# A nanobody at the strand face of HesB

A phenylalanine sits on a strand of HesB, an Fe-S cluster assembly protein from Microbispora, with a glutamate on one side and a serine on the other. Our starting binder, a 124-residue nanobody, approaches this stretch with its CDR2 and CDR3 loops. All structures and binding effects described here are computed, and none has been measured.

Target sequence: MLTLTDRAVQAIRDLMVGEYLPKRAGLRISALPGEAAGLEFSLVSAPSPGDEVLDRSDVRVFLEPEAAGLLRDRTLDVHTGPGGRPTFQFTPES

Starting nanobody: QVQLVESGGSLVQPGGSLRLSCAASGRTFSRYDMGWFRQAPGKEREFVAAIDALLNVPNYADSAKGRFTLSRDNTKNTVYLQMNSLKPDDTAVYYCAARRVKVGASPGRPPDYWGQGTQVTVSS

Numbering is sequential along each chain and follows no antibody scheme. At the outset, the nanobody's Asp52, Leu54, Leu55 and Val57 surround that phenylalanine, the target's Phe41. Its Arg31 and Arg99 form salt bridges with the target's Glu19 and Glu40, respectively. Each candidate mutates the working design, the best nanobody so far, and is compared with it.

## CDR2 and CDR3 along the Phe41 strand

The first candidate, V101I in CDR3, ranks lower than the start. The nanobody's Val101 has no consistent contact with HesB, and the mutant cannot be docked reliably, so contacts offer no explanation.

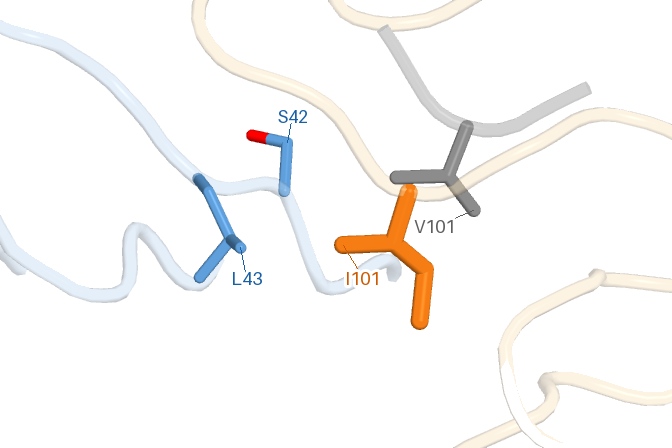
V101I near target Ser42 and Leu43, with the old side chain gray, the new one orange and target residues blue. Only one of the repeated predictions is pictured each time, with dashes for its possible hydrogen bonds; the text follows the consensus of the predictions, so the two can differ.

Combining L54I, K102T and P107A gives a poorer predicted binder. Originally, Leu54 lies against the target's Phe41, Ser42 and Leu43, Lys102 grazes its Leu43, and Pro107 meets its Ser30. The new pose is uncertain, and no mutation can be singled out.

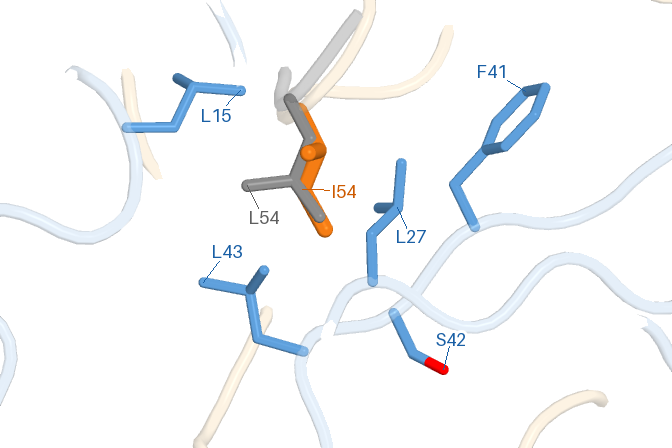
L54I with target Phe41, Ser42 and Leu43.

L55Y, G104M and G108P together are predicted to be harmful. Leu55 nestles among the target's Leu27, Phe41 and Phe88, while the two glycines hydrogen-bond through their backbones to its Leu43 and Glu40. Tyrosine adds bulk and proline restricts the backbone, but without a dependable pose these remain possible causes only.

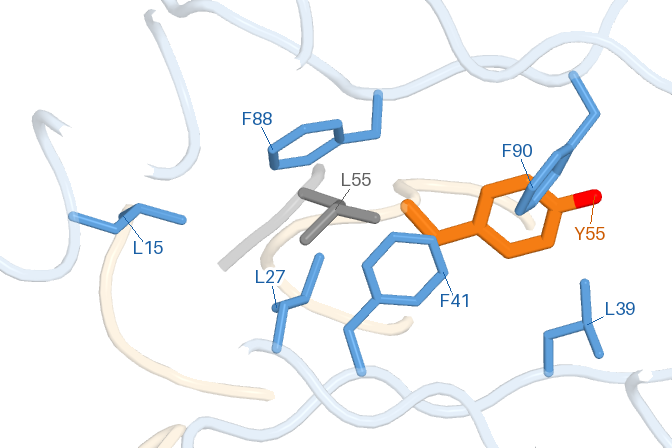
L55Y with target Leu27, Phe41 and Phe88.

The pair L54I and V101I underperforms in silico. Its placement is unclear, leaving the fate of Leu54's contacts unknown. Since V101I also loses alone, this says little about isoleucine at 54.

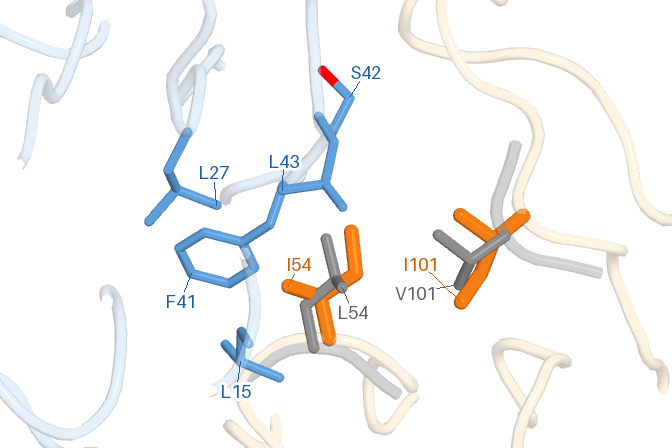
L54I and V101I, with target Phe41, Ser42 and Leu43.

P58I, in CDR2, is predicted to be helpful and becomes the working design. Neither residue keeps contact with HesB, and the nanobody's Asn56 stops resting against the target's Arg85. The contacts do not explain the gain, though removing proline may let the loop settle differently.

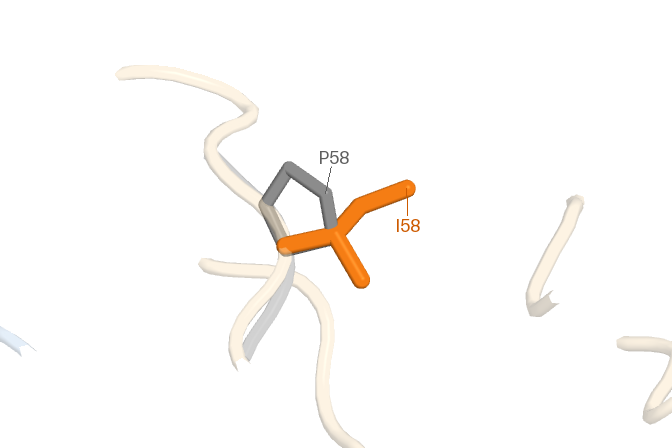
P58I, with no target residue close enough to draw.

With L54I and A105I, the next candidate ranks far lower. Before the change, Leu54 covers part of the target's Phe41 strand and Ala105 skims its Ser42. No trustworthy pose emerges to show what goes wrong.

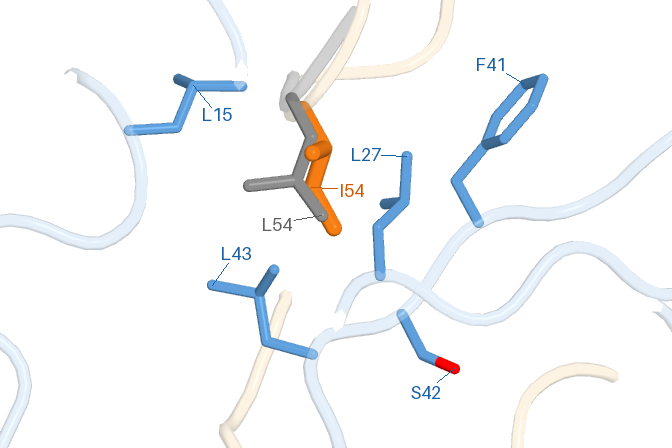
L54I beside target Phe41, Ser42 and Leu43.

A105I paired with D112Y outperforms the working design in silico, and both mutations carry forward. The larger Ile105 reaches the target's Ser45, while position 112 stays out of contact. The nanobody's Lys102 gains a backbone hydrogen bond to target Leu43, Gly108 loses its bond to target Glu40, and Arg72 no longer sits near the like-charged target Arg85. CDR3 seems to resettle, but the credit cannot be divided.

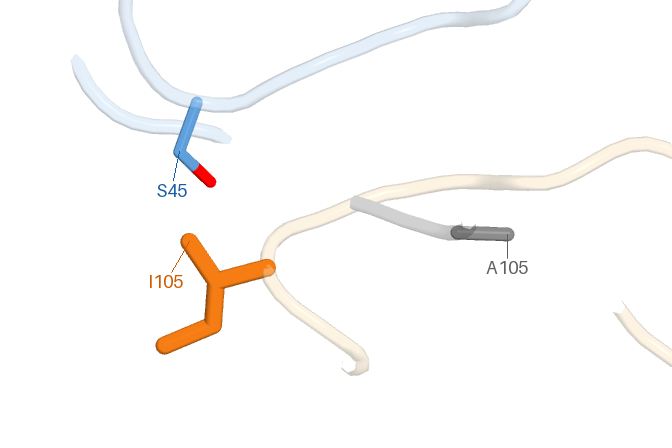
A105I and target Ser45, with the old binder laid onto the new pose.

## The Phe88 side and the CDR3 loop

D52T with L55I yields a poorer predicted binder. Thr52 touches the target's Phe41 just as aspartate does. Ile55 keeps target Phe41 and Phe88 but loses both Leu27 and the backbone hydrogen bond to Phe88. The neighboring binder residues Asn56 and Val57 shed contacts too, suggesting a shift in CDR2.

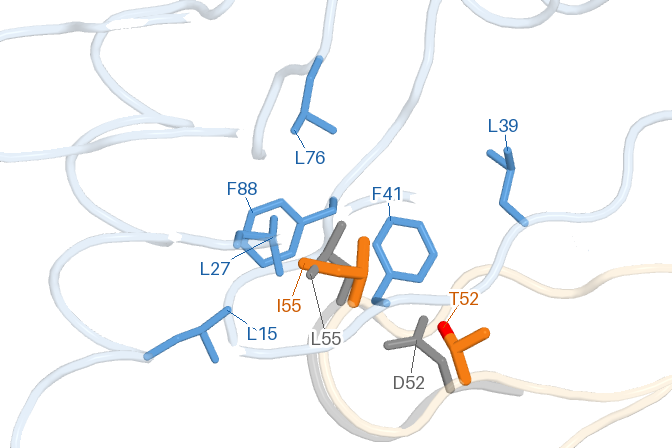
D52T and L55I with target Leu27, Phe41 and Phe88.

P110G ranks higher and joins the working design. Position 110 has no lasting target contact either way. Elsewhere, the nanobody's Val103 gains target Glu19 and Pro107 gains target Val44, while Leu54 loses target Leu43. Glycine's flexibility may help CDR3 adjust, although this mixed exchange does not establish why.

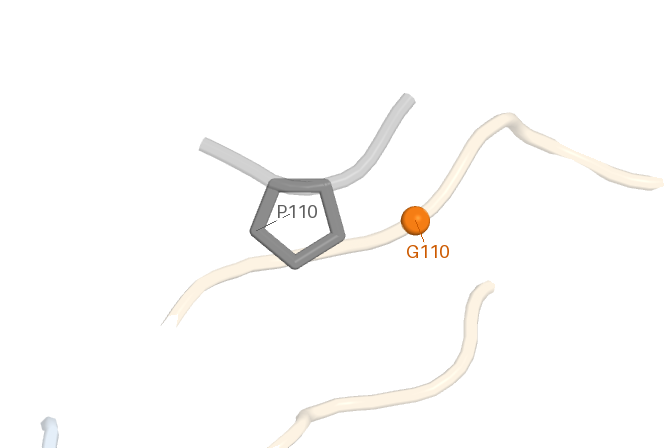
P110G, with no target residue near enough to show.

The trio R99K, G104N and I105V underperforms in silico. Lys99 only brushes the target's Glu40, where arginine forms a salt bridge, and the nanobody's Arg109 loses its own bridge to that glutamate. Asn104 picks up target Leu21 and a hydrogen bond to Ser45, while Val105 remains peripheral. The lost charge pairing plausibly outweighs these additions.

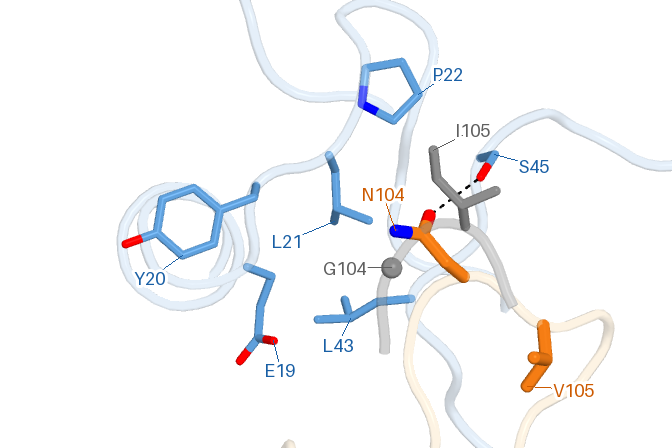
G104N and I105V with target Leu21, Leu43 and Ser45.

L55I on its own is predicted to be very harmful. This time isoleucine retains leucine's contacts with the target's Leu27, Phe41 and Phe88, backbone hydrogen bond included, so the contacts do not account for the drop. Isoleucine branches closer to the backbone and may fit this hydrophobic patch less comfortably.

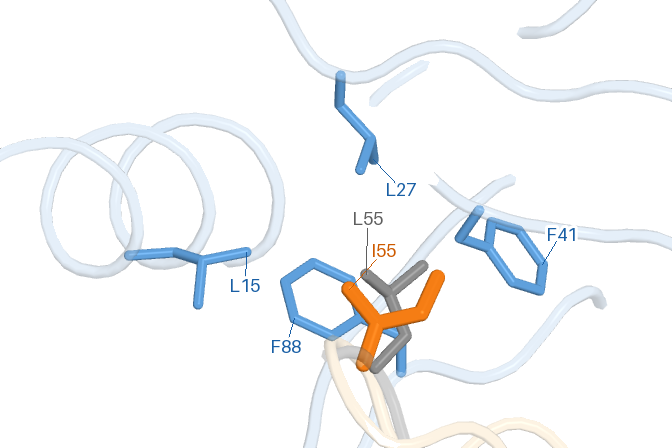
L55I among target Leu15, Leu27, Phe41 and Phe88.

## Around Phe41 and Phe90

L54I, V57F and P107A together make a better predicted binder, which becomes the working design. Val57 touches the target's Phe41 and Phe88, whereas Phe57 spans its Leu39, Phe41 and Phe90, a suitable hydrophobic setting for an aromatic ring. Ile54 trades target Ser42 for Leu43, and Ala107 keeps target Val44.

The nanobody's Gly104 regains its backbone hydrogen bond to target Leu43, while Leu55 loses its bond to target Phe88. The new ring is an appealing explanation, but it is not tested alone. L54I, present in earlier losing candidates, is evidently acceptable in this setting.

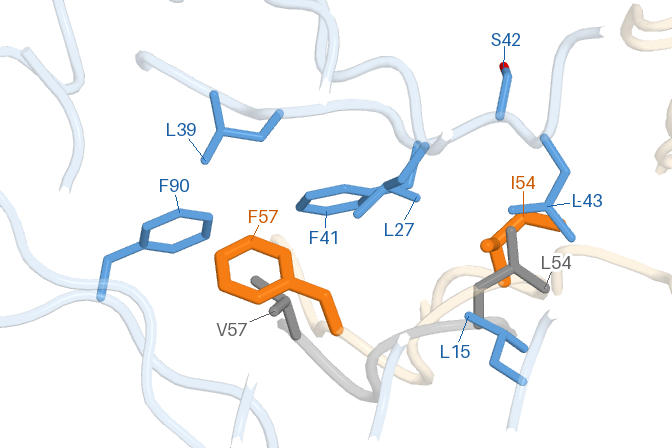
L54I and V57F with target Leu39, Phe41, Leu43 and Phe90.

D52H ranks much lower. Histidine stays against the target's Phe41 and adds a hydrogen bond to its Leu39 backbone, but the nanobody's Arg109 loses its hydrogen bond to target Ser42. The larger ring or the missing negative charge may disturb nearby residues.

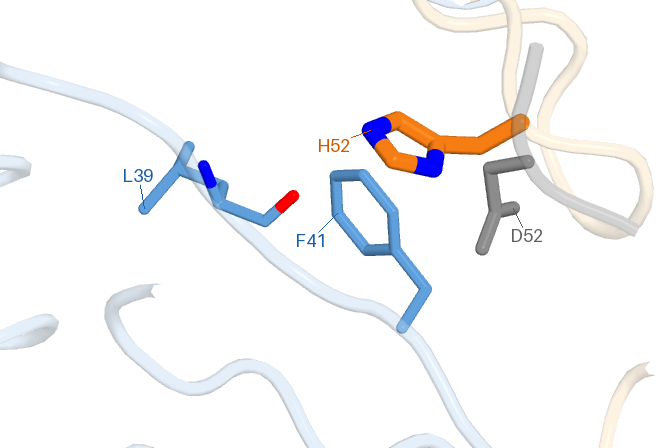
D52H beside target Leu39 and Phe41.

F57L, G104D and A107L underperform badly in silico. Leu57 touches the target's Phe41, Phe88 and Phe90 but misses Leu39. Asp104 gives up the backbone bond to target Leu43, and Leu107 loses target Val44. The nanobody's Asn59 also lets go of target Gly38 and Leu39, so the losses span both loops and have no single clear source.

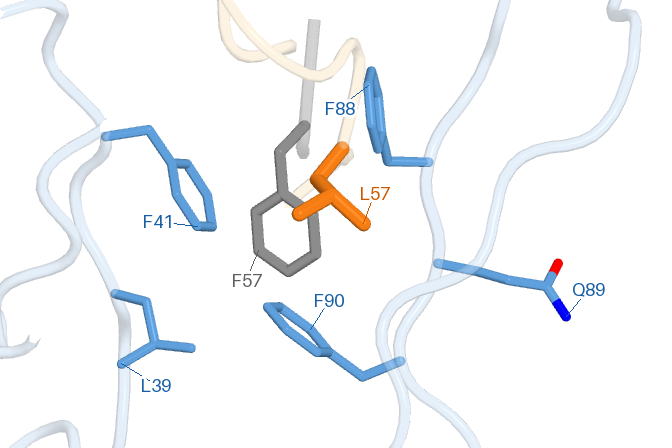
F57L with target Leu39, Phe41, Phe88 and Phe90.

I54V with F57W is predicted to be harmless, ranking about level, and the working design stays as it is. Val54 keeps the target's Phe41 and Leu43, and Trp57 keeps its Leu39, Phe41 and Phe90. This patch appears to accept a smaller aliphatic residue together with a larger aromatic one.

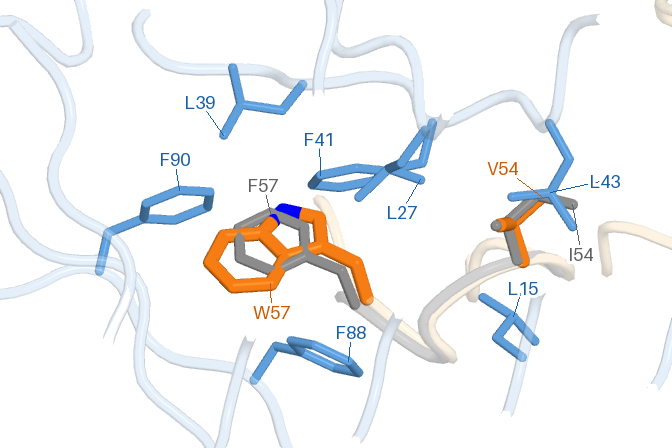
I54V and F57W with target Leu39, Phe41, Leu43 and Phe90.

## The glutamates and the hydrophobic patch

R31V, I105T and R109G produce a far poorer predicted binder. Val31 cannot make arginine's salt bridge with the target's Glu19. Gly109 forfeits a salt bridge to target Glu40 and hydrogen bonds to Ser42 and the Phe41 backbone. Thr105 skims target Ser45 much as isoleucine does, making the missing arginines the likelier cause.

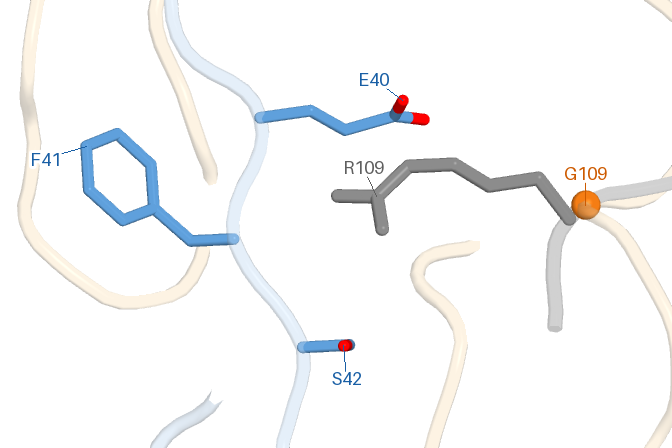
R109G beside target Glu40, Phe41 and Ser42.

The combination of R31H, I54N and L55P is predicted to be strongly harmful. It replaces the arginine paired with the target's Glu19 and puts a polar amide and a rigid proline where aliphatic side chains cover its Phe41. Any of these could matter, but the pose is too uncertain to tell.

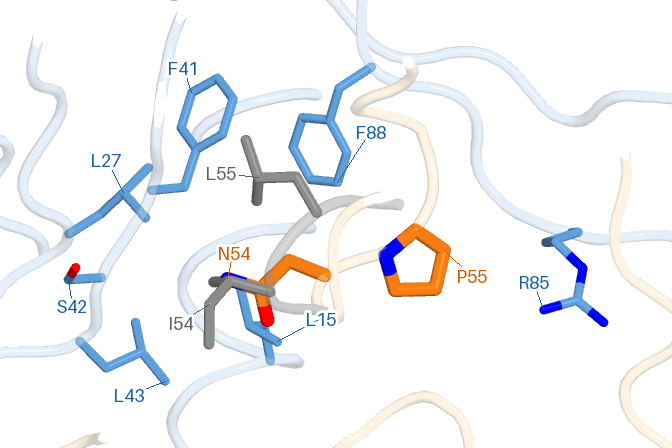
I54N and L55P near target Leu27, Phe41 and Phe88, with the variant laid onto the earlier design's pose.

L55W, G104K and R109K rank far lower. Tryptophan may crowd Leu55's spot by the target's Leu27 and Phe88, and Lys104 adds bulk where glycine bonds to its Leu43. Lys109 keeps the charge but lacks arginine's broad hydrogen-bonding group. With no reliable complex, these reasons are conjecture.

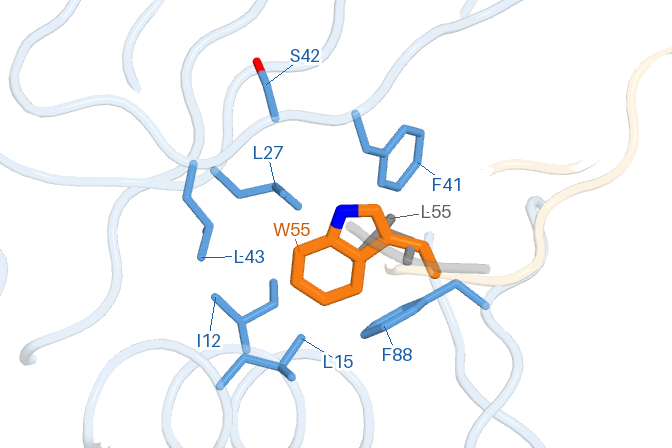
L55W with target Leu27, Phe41 and Phe88.

## What the HesB site favors

The best design overall carries L54I, V57F, P58I, A105I, P107A, P110G and D112Y. It ranks far higher than the start, and its predicted interface is confident.

Final nanobody: QVQLVESGGSLVQPGGSLRLSCAASGRTFSRYDMGWFRQAPGKEREFVAAIDAILNFINYADSAKGRFTLSRDNTKNTVYLQMNSLKPDDTAVYYCAARRVKVGISAGRGPYYWGQGTQVTVSS

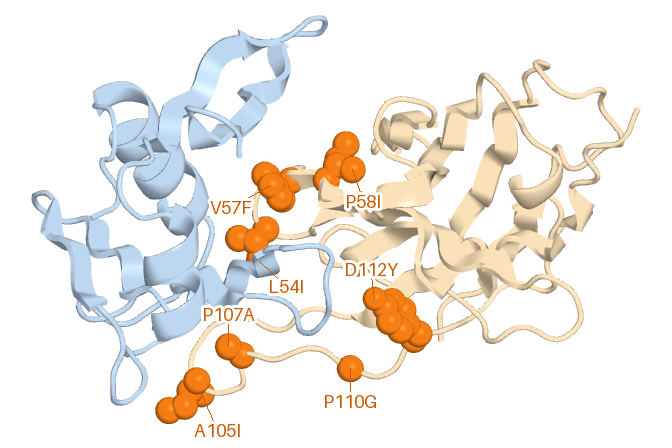
The final complex, with HesB pale blue, the nanobody pale orange and side chains that differ from the start as orange spheres.

The predictions favor hydrophobic cover around the target's Phe41. On the binder, that means leucine at 55 against target Leu27 and Phe88, an aliphatic residue at 54 toward target Leu43, and an aromatic ring at 57 toward target Leu39 and Phe90. Replacing the binder's prolines at 58 and 110 also helps, without direct contact.

Around this patch, the predictions favor binder arginines at 31, facing target Glu19, and at 99 and 109, facing target Glu40. They also favor keeping the binder's Gly104 against the target's Leu43 backbone. The evidence for these arginines and this glycine comes from combined mutations. The clearest changes to avoid, each predicted to be very costly alone, are isoleucine in place of the binder's Leu55 and histidine in place of its Asp52.